# Designing a minibinder for ribosomal RNA large subunit methyltransferase H

The target is ribosomal RNA large subunit methyltransferase H: MQNIDLICIGKMNAKYFAEGVAEYQKRLAAFAAFRIIELPEEKIEEKNASDAVVKKALDKEGKAILSNVRKGAAIVAMCIEGRQISSDELAQFLADRANSGAGDVAFVIGSSHGLSDEVKKAAALRFSMGRITMPHQLARLVLTEQIYRACTINAGMKYHK

The starting binder is: GEKITFDEMIEMLEEAREKADDGDRGLFDILIEIMKRLKNAKNDDGLEDLKKALKEFVEKVKQ

Backbone model:
Amino acid sequence: MQNIDLICIGKMNAKYFAEGVAEYQKRLAAFAAFRIIELPEEKIEEKNASDAVVKKALDKEGKAILSNVRKGAAIVAMCIEGRQISSDELAQFLADRANSGAGDVAFVIGSSHGLSDEVKKAAALRFSMGRITMPHQLARLVLTEQIYRACTINAGMKYHK
Amino acid sequence: GEKITFDEMIEMLEEAREKADDGDRGLFDILIEIMKRLKNAKNDDGLEDLKKALKEFVEKVKQ
């Protein structure tokens, strides 16, 4: 069974996020060993939010992300400048990874300031949901649903229409 | 009231979708589908923080 990790920077509103994500996570168990990993967000005070301060915070978050990626896992980085791909394309990516014999995948969502260059460079796929920046709790729900949708496509189920 | 029904949230998302650039329409389609499925799983009183966050997101995009 393919390991799919969702690695997120920052805390979620567990009550409301857990309810939405739990529905898809429960369904995902039929297709993958899916888990969510939450890592601490670096504090950035608005007064000191220079590009250099932001970059330093992102670099620290990036190292934590990479240390939590399974050895040999393909990294999918959520970023605005990434490729906008269809659900069928995401499904094909997961199937290709599963068929390669080293099929583990780590989806990563950064803070409100994004992801470090190091994480983006390590990514096998830079995935964009559009140019609009989403709050990270929303991004988690959206991505969890999209992973589930891709799994249903690979299984030939009618969820995706 | 300050409460947002699922139907009101779906309507706001549909309006945002119609005004969105081609590259962002897919995101709104996904959000609309998620709200429809959550509506079927919850009553209108559920997930108020999520709906409020989505409302703020939609209003920010309109600007």

All structures and binding outcomes here are computed predictions, not measurements.

1. What do the binder mutations D24T and L50M do? D24 hydrogen-bonds to the backbone of target R131 and rests on I132, while L50 touches target L141. The mutant comes out behind the starting design in the prediction. Its placement on the target is uncertain, so the contacts cannot show which mutation is responsible.

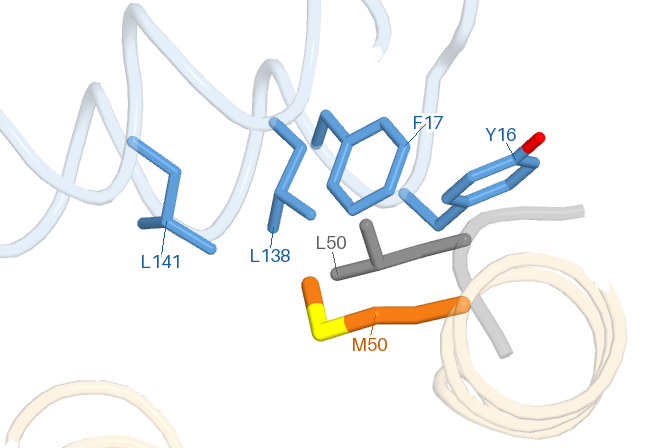
L50M near target Y16, F17, L138 and L141, with the old side chain gray, the new one orange and target residues blue. Here and below, any dashes link polar atoms that lie close in one sampled model; only those that persist from model to model count as bonds in the text.

2. How does the starting design respond to L27T and I34E? L27 lies against target M134 and V142, and I34 against L141, V142 and E145. Predicted affinity is much lower, and no reliable binding geometry emerges. Both mutations put polar groups on a largely hydrophobic surface, and E34 may also repel target E145.

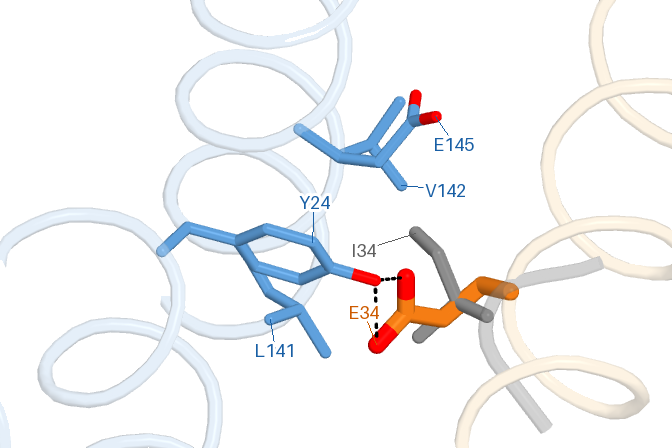
I34E with target Y24, L141, V142 and E145.

3. What happens with K42G alone? K42, in a binder loop, forms a salt bridge with target E19. The mutation is predicted to impair binding. The model cannot place this mutant with confidence, but losing the charge pair or loosening the loop could explain the result.

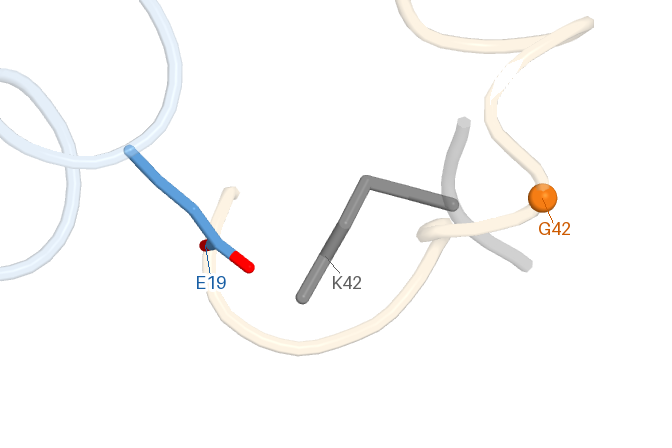
K42G, laid onto the earlier design's pose, with target E19.

4. What about E15D, D24N and L27I together? E15 has no consistent target contact, D24 bonds to the backbone of target R131, and L27 touches M134 and V142. This mutant underperforms in silico, with no dependable pose. Asparagine removes the charge at position 24, which might weaken the backbone bond, but the mutations cannot be judged separately.

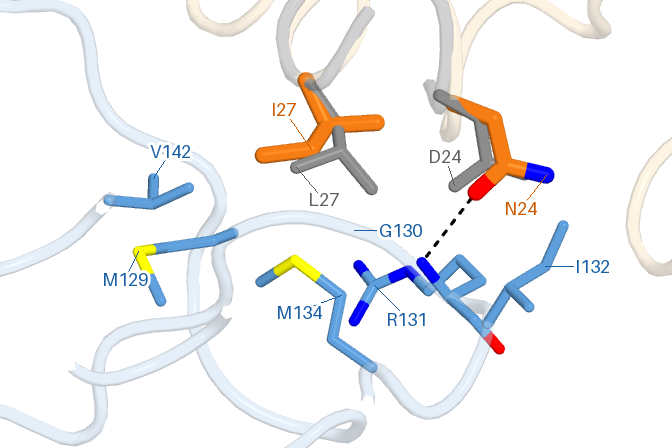
D24N and L27I with target M129, G130, R131, I132, M134 and V142.

5. How do D24A, L47F and L50A fare? D24 holds the target's R131 backbone, L47 touches Y16, and L50 touches L141. The combination is predicted to be harmful, and its docking is unresolved. The alanines remove a hydrogen-bonding group and hydrophobic bulk, and either loss could matter.

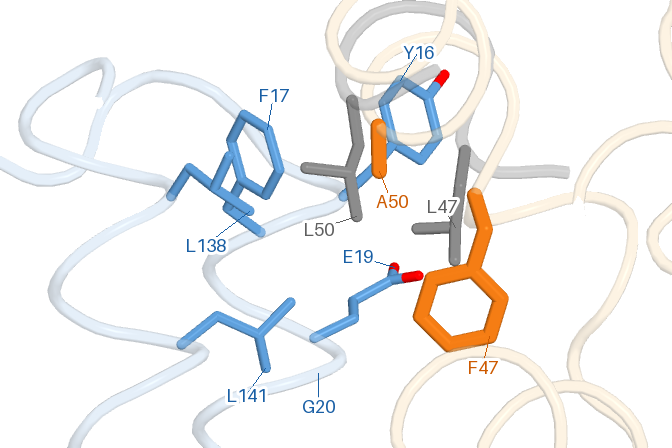
L50A and L47F with target Y16, F17, E19, G20, L138 and L141.

6. What follows from R37V and A41M? R37 rests on target Y159, close to the like-charged R27, while A41 makes no lasting contact. The mutant comes out ahead in the prediction and becomes the best design so far. V37 meets target Y24 and M41 reaches E23. Binder L50 shifts from target L141 to F17, A53 gains Y16 and F17, and L31 leaves L138. Relief of charge repulsion and the added packing may both contribute.

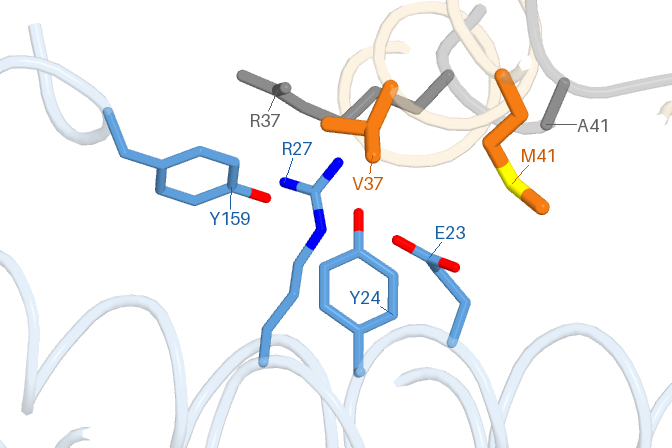
R37V and A41M with target E23, Y24, R27 and Y159.

7. What does V37T do at the same position? V37 sits against target Y24. The mutation is predicted to improve binding and is carried forward. T37 keeps the contact and adds a hydrogen bond to Y24. Threonine has nearly the shape of valine, so its hydroxyl is the likely source of the gain.

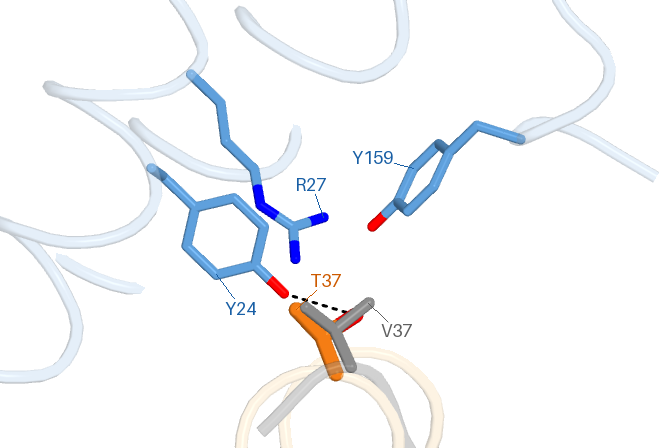
V37T with target Y24, R27 and Y159.

8. What is the effect of I34F, L38S and L47A? I34 now nestles among target Y24, L141, V142 and E145, L38 covers G20 and E23, and L47 only grazes E19. The mutant falls far behind in the prediction and has no trustworthy pose. A ring may crowd the site at 34, while serine may leave a gap at 38.

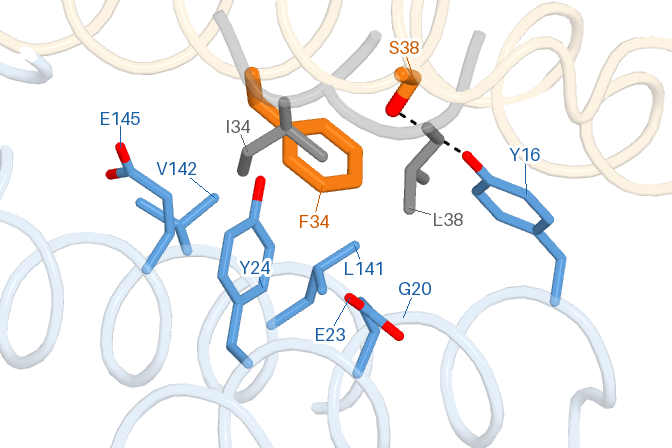
I34F and L38S with target Y16, G20, E23, Y24, L141, V142 and E145.

9. How does the pair I34L and L47F compare? I34 contacts target Y24, L141, V142 and E145, and L47 brushes E19. Predicted affinity is far lower. L34 loses V142, as do binder L27 and I30, and T37 loses its hydrogen bond to Y24. F47 hardly reaches target G20. Leucine branches farther from the backbone than isoleucine and may displace the helix, though F47 could share the blame.

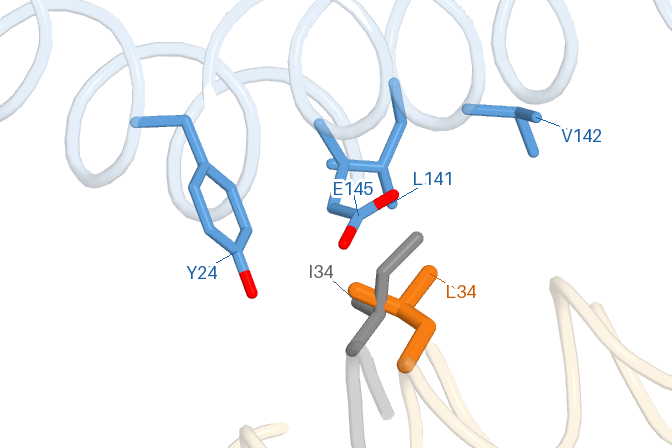
I34L with target Y24, L141, V142 and E145.

10. What does L38K do by itself? L38 lies over target G20 and E23. The mutation is predicted to be very harmful. K38 only skims E19 and G20, and binder I34 loses Y24. Despite the acidic residues nearby, this site seems to need nonpolar bulk against the surface that glycine leaves open.

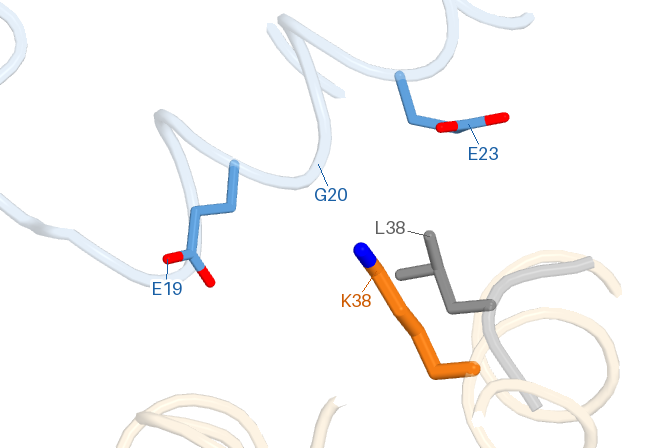
L38K with target E19, G20 and E23.

11. What comes of D24E and L47N? D24 hydrogen-bonds to the backbone of target R131 and I132, and L47 is at the fringe of E19. The mutant underperforms badly in silico. E24 still touches I132 but loses the backbone bonds, while N47 stays peripheral. Binder G23 also loses its bond to target Q84, and F28 leaves I132. Glutamate keeps the charge but is probably too long for this loop.

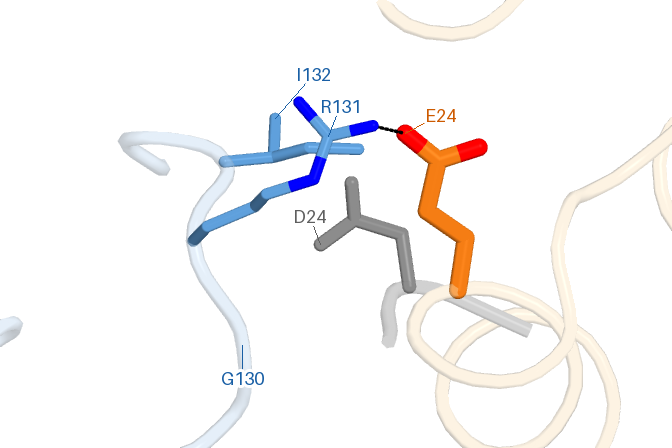
D24E with target G130, R131 and I132.

12. How are L27K and I34Y received? L27 touches target M134 and V142, and I34 fits among Y24, L141, V142 and E145. The pair is predicted to impair binding severely, leaving the pose in doubt. A charge on a hydrophobic patch and a large ring in a snug site are both plausible causes.

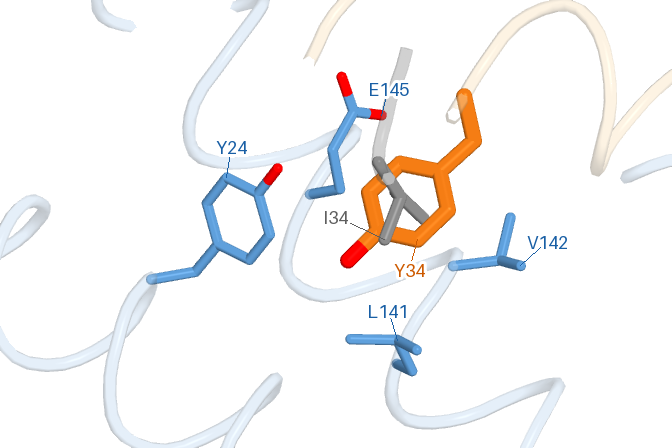
I34Y with target Y24, L141, V142 and E145.

13. What changes with G23N and L50I? The G23 backbone bonds to target Q84, and L50 leans on Y16 and F17. The mutant comes out behind in the prediction. N23 keeps its bond and adds contact with R131, while I50 keeps both aromatic neighbors and gains a backbone bond with Y16. Binder L38 loses target E23, but the contacts do not clearly explain the decline.

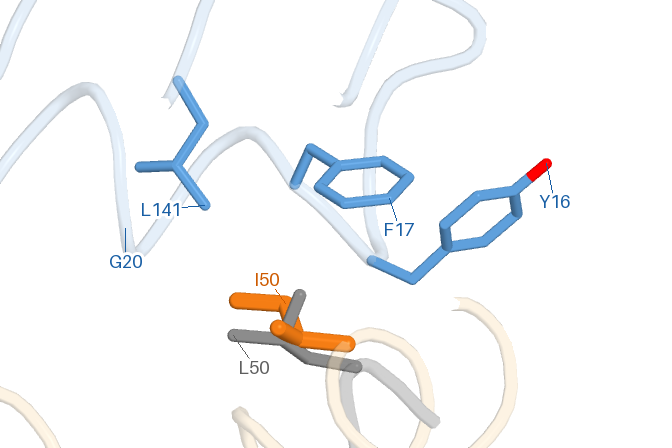
L50I with target Y16, F17, G20 and L141.

14. Where does I30T leave the design? I30 touches target V142 and Q146. The mutation is predicted to be harmless but brings no gain, so it is not kept. T30 retains V142, meets E145 and hydrogen-bonds to Q146, while binder L38 loses E23. The new bond may offset the smaller hydrophobic surface, suggesting that this position accepts polar groups.

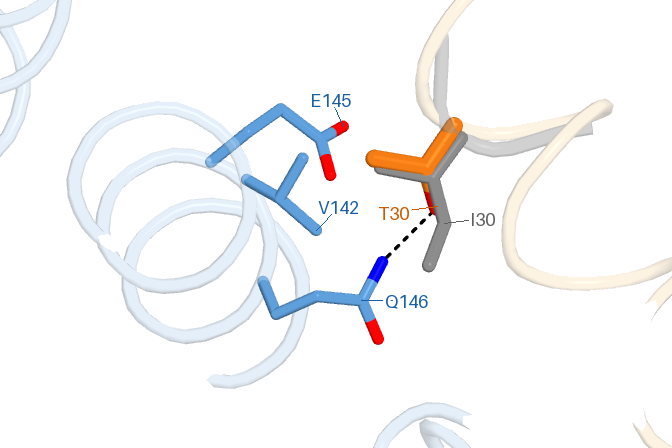
I30T with target V142, E145 and Q146.

15. What do E33R and L38Y bring? E33 makes only glancing contact with target Y24, E145, R149 and Y159, and L38 covers G20 and E23. The mutant outperforms the best design so far in silico and replaces it. R33 rests on Y159 and bonds to its backbone, despite lying against the like-charged R149. Y38 bonds to the G20 backbone and extends its packing to Y24. Binder L50 regains L141, though I34 loses V142. Either new anchor could account for the gain.

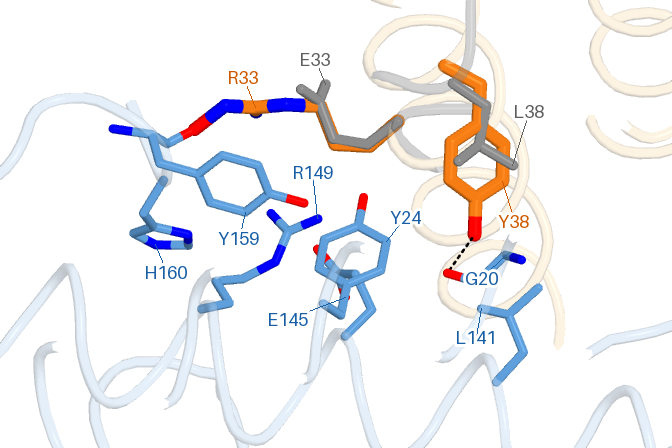
E33R and L38Y with target G20, Y24, L141, E145, R149, Y159 and H160.

16. How do L27I, I30S and G46V work out? L27 touches target I132, M134 and V142, I30 touches V142 and Q146, and G46 has no regular partner. Predicted affinity is much higher, and all three are carried forward. I27 meets M129 and M134, S30 hydrogen-bonds to E145 and Q146, and V46 reaches Y16 and E19. Binder D29 and R33 gain bonds to target R149 and K161, respectively, and I34 recovers V142. G23 releases Q84, and Y38 leaves E23 and Y24. The small serine may let the helix settle closer, but no mutation is tested alone. L27I also appeared in mutant 4, so its companions seem to matter.

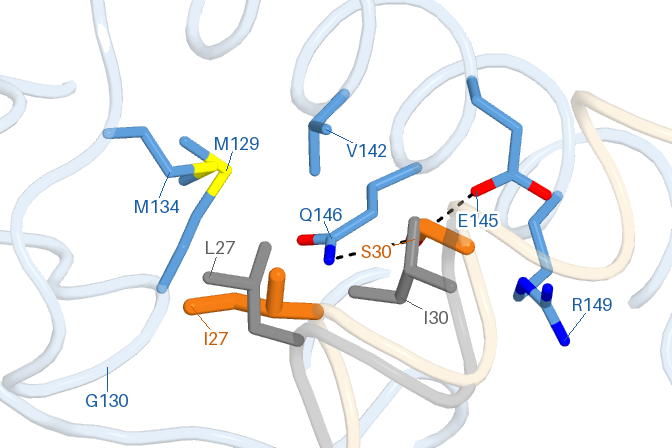
L27I and I30S with target M129, G130, M134, V142, E145, Q146 and R149.

17. What results from G23H, I34M and Y38F? G23 now barely reaches target Q84, M129 and G130, and I34 contacts Y24, L141, V142 and E145. Y38 touches Y16, G20 and L141, bonding to the backbone of Y16 and G20. The set is predicted to impair binding. H23 gains a bond to R131, but M34 loses V142, F38 shifts toward E23 and Y24 without its backbone bonds, and binder T37 lets go of Y24. The missing hydroxyl and the altered fit at 34 are both suspects.

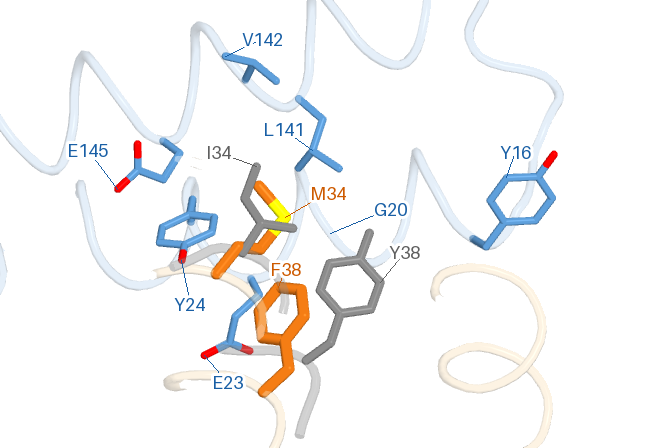
Y38F and I34M with target Y16, G20, E23, Y24, L141, V142 and E145.

18. What about D49S and L54F? D49 touches target Y16, and L54 touches L138. The mutant comes out level in the prediction and is not adopted. Both new side chains keep the same partners, which suggests some latitude in charge at 49 and size at 54.

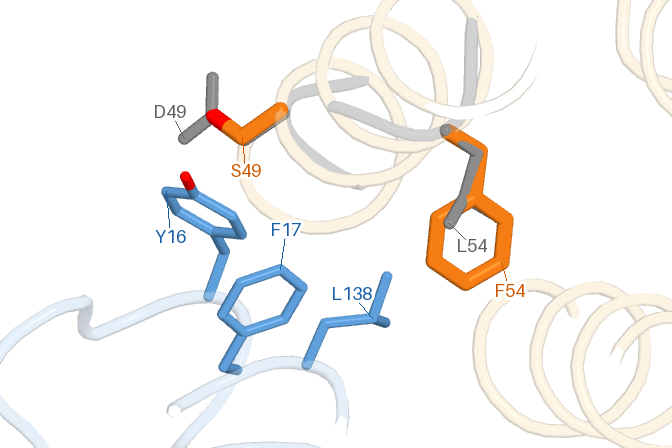
L54F and D49S with target Y16, F17 and L138.

19. How does I34V perform on its own? I34 sits among target Y24, L141, V142 and E145. Predicted affinity is about unchanged, so isoleucine stays. V34 loses V142 but keeps the rest. Valine shares isoleucine's branching next to the backbone, which may matter more here than reaching V142.

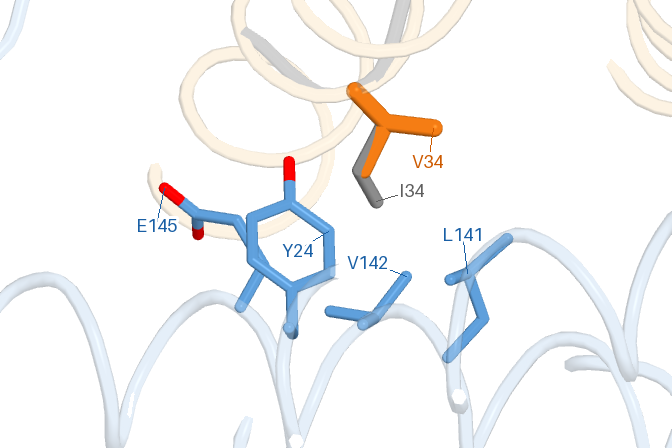
I34V with target Y24, L141, V142 and E145.

The best design overall is mutant 16, which carries L27I, I30S, E33R, R37T, L38Y, A41M and G46V. It comes out far ahead of the start in the prediction, with a confidently modelled interface: GEKITFDEMIEMLEEAREKADDGDRGIFDSLIRIMKTYKNMKNDDVLEDLKKALKEFVEKVKQ

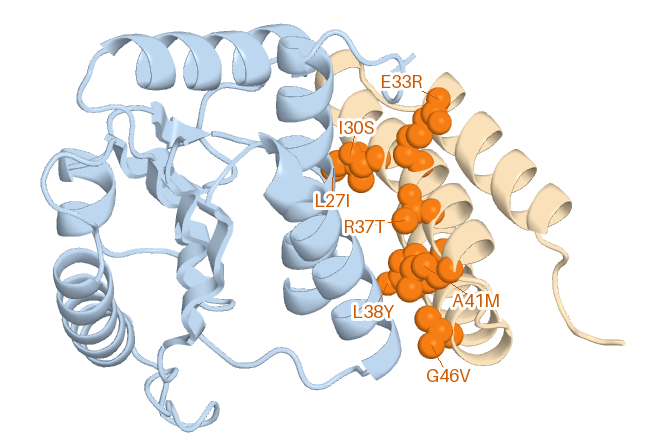
The final complex, with the target pale blue, the binder pale orange and side chains that differ from the start as orange spheres.

What does this target want from a binder? The predictions favor a hydrophobic center on the binder's second helix. I27, F28, L31 and an isoleucine or valine at 34 cover target M129, I132, M134, L141 and V142. From the third helix, V46, L50 and A53 meet target Y16 and F17, while L54, F57 and V61 cover the patch from I132 to L138.

Around this center, the predictions favor well-placed hydrogen bonds: aspartate at 24 for the target's R131 and I132 backbone, serine at 30 for E145 and Q146, arginine at 33 for the Y159 and K161 backbone, threonine at 37 for Y24, and tyrosine at 38 for the Y16 and G20 backbone.

They disfavor lysine at 38 and, at least in the starting design, glycine at 42. Replacing D24, putting polar residues at 27, or using anything but isoleucine or valine at 34 also looks unfavorable, although those changes were only tried alongside other mutations.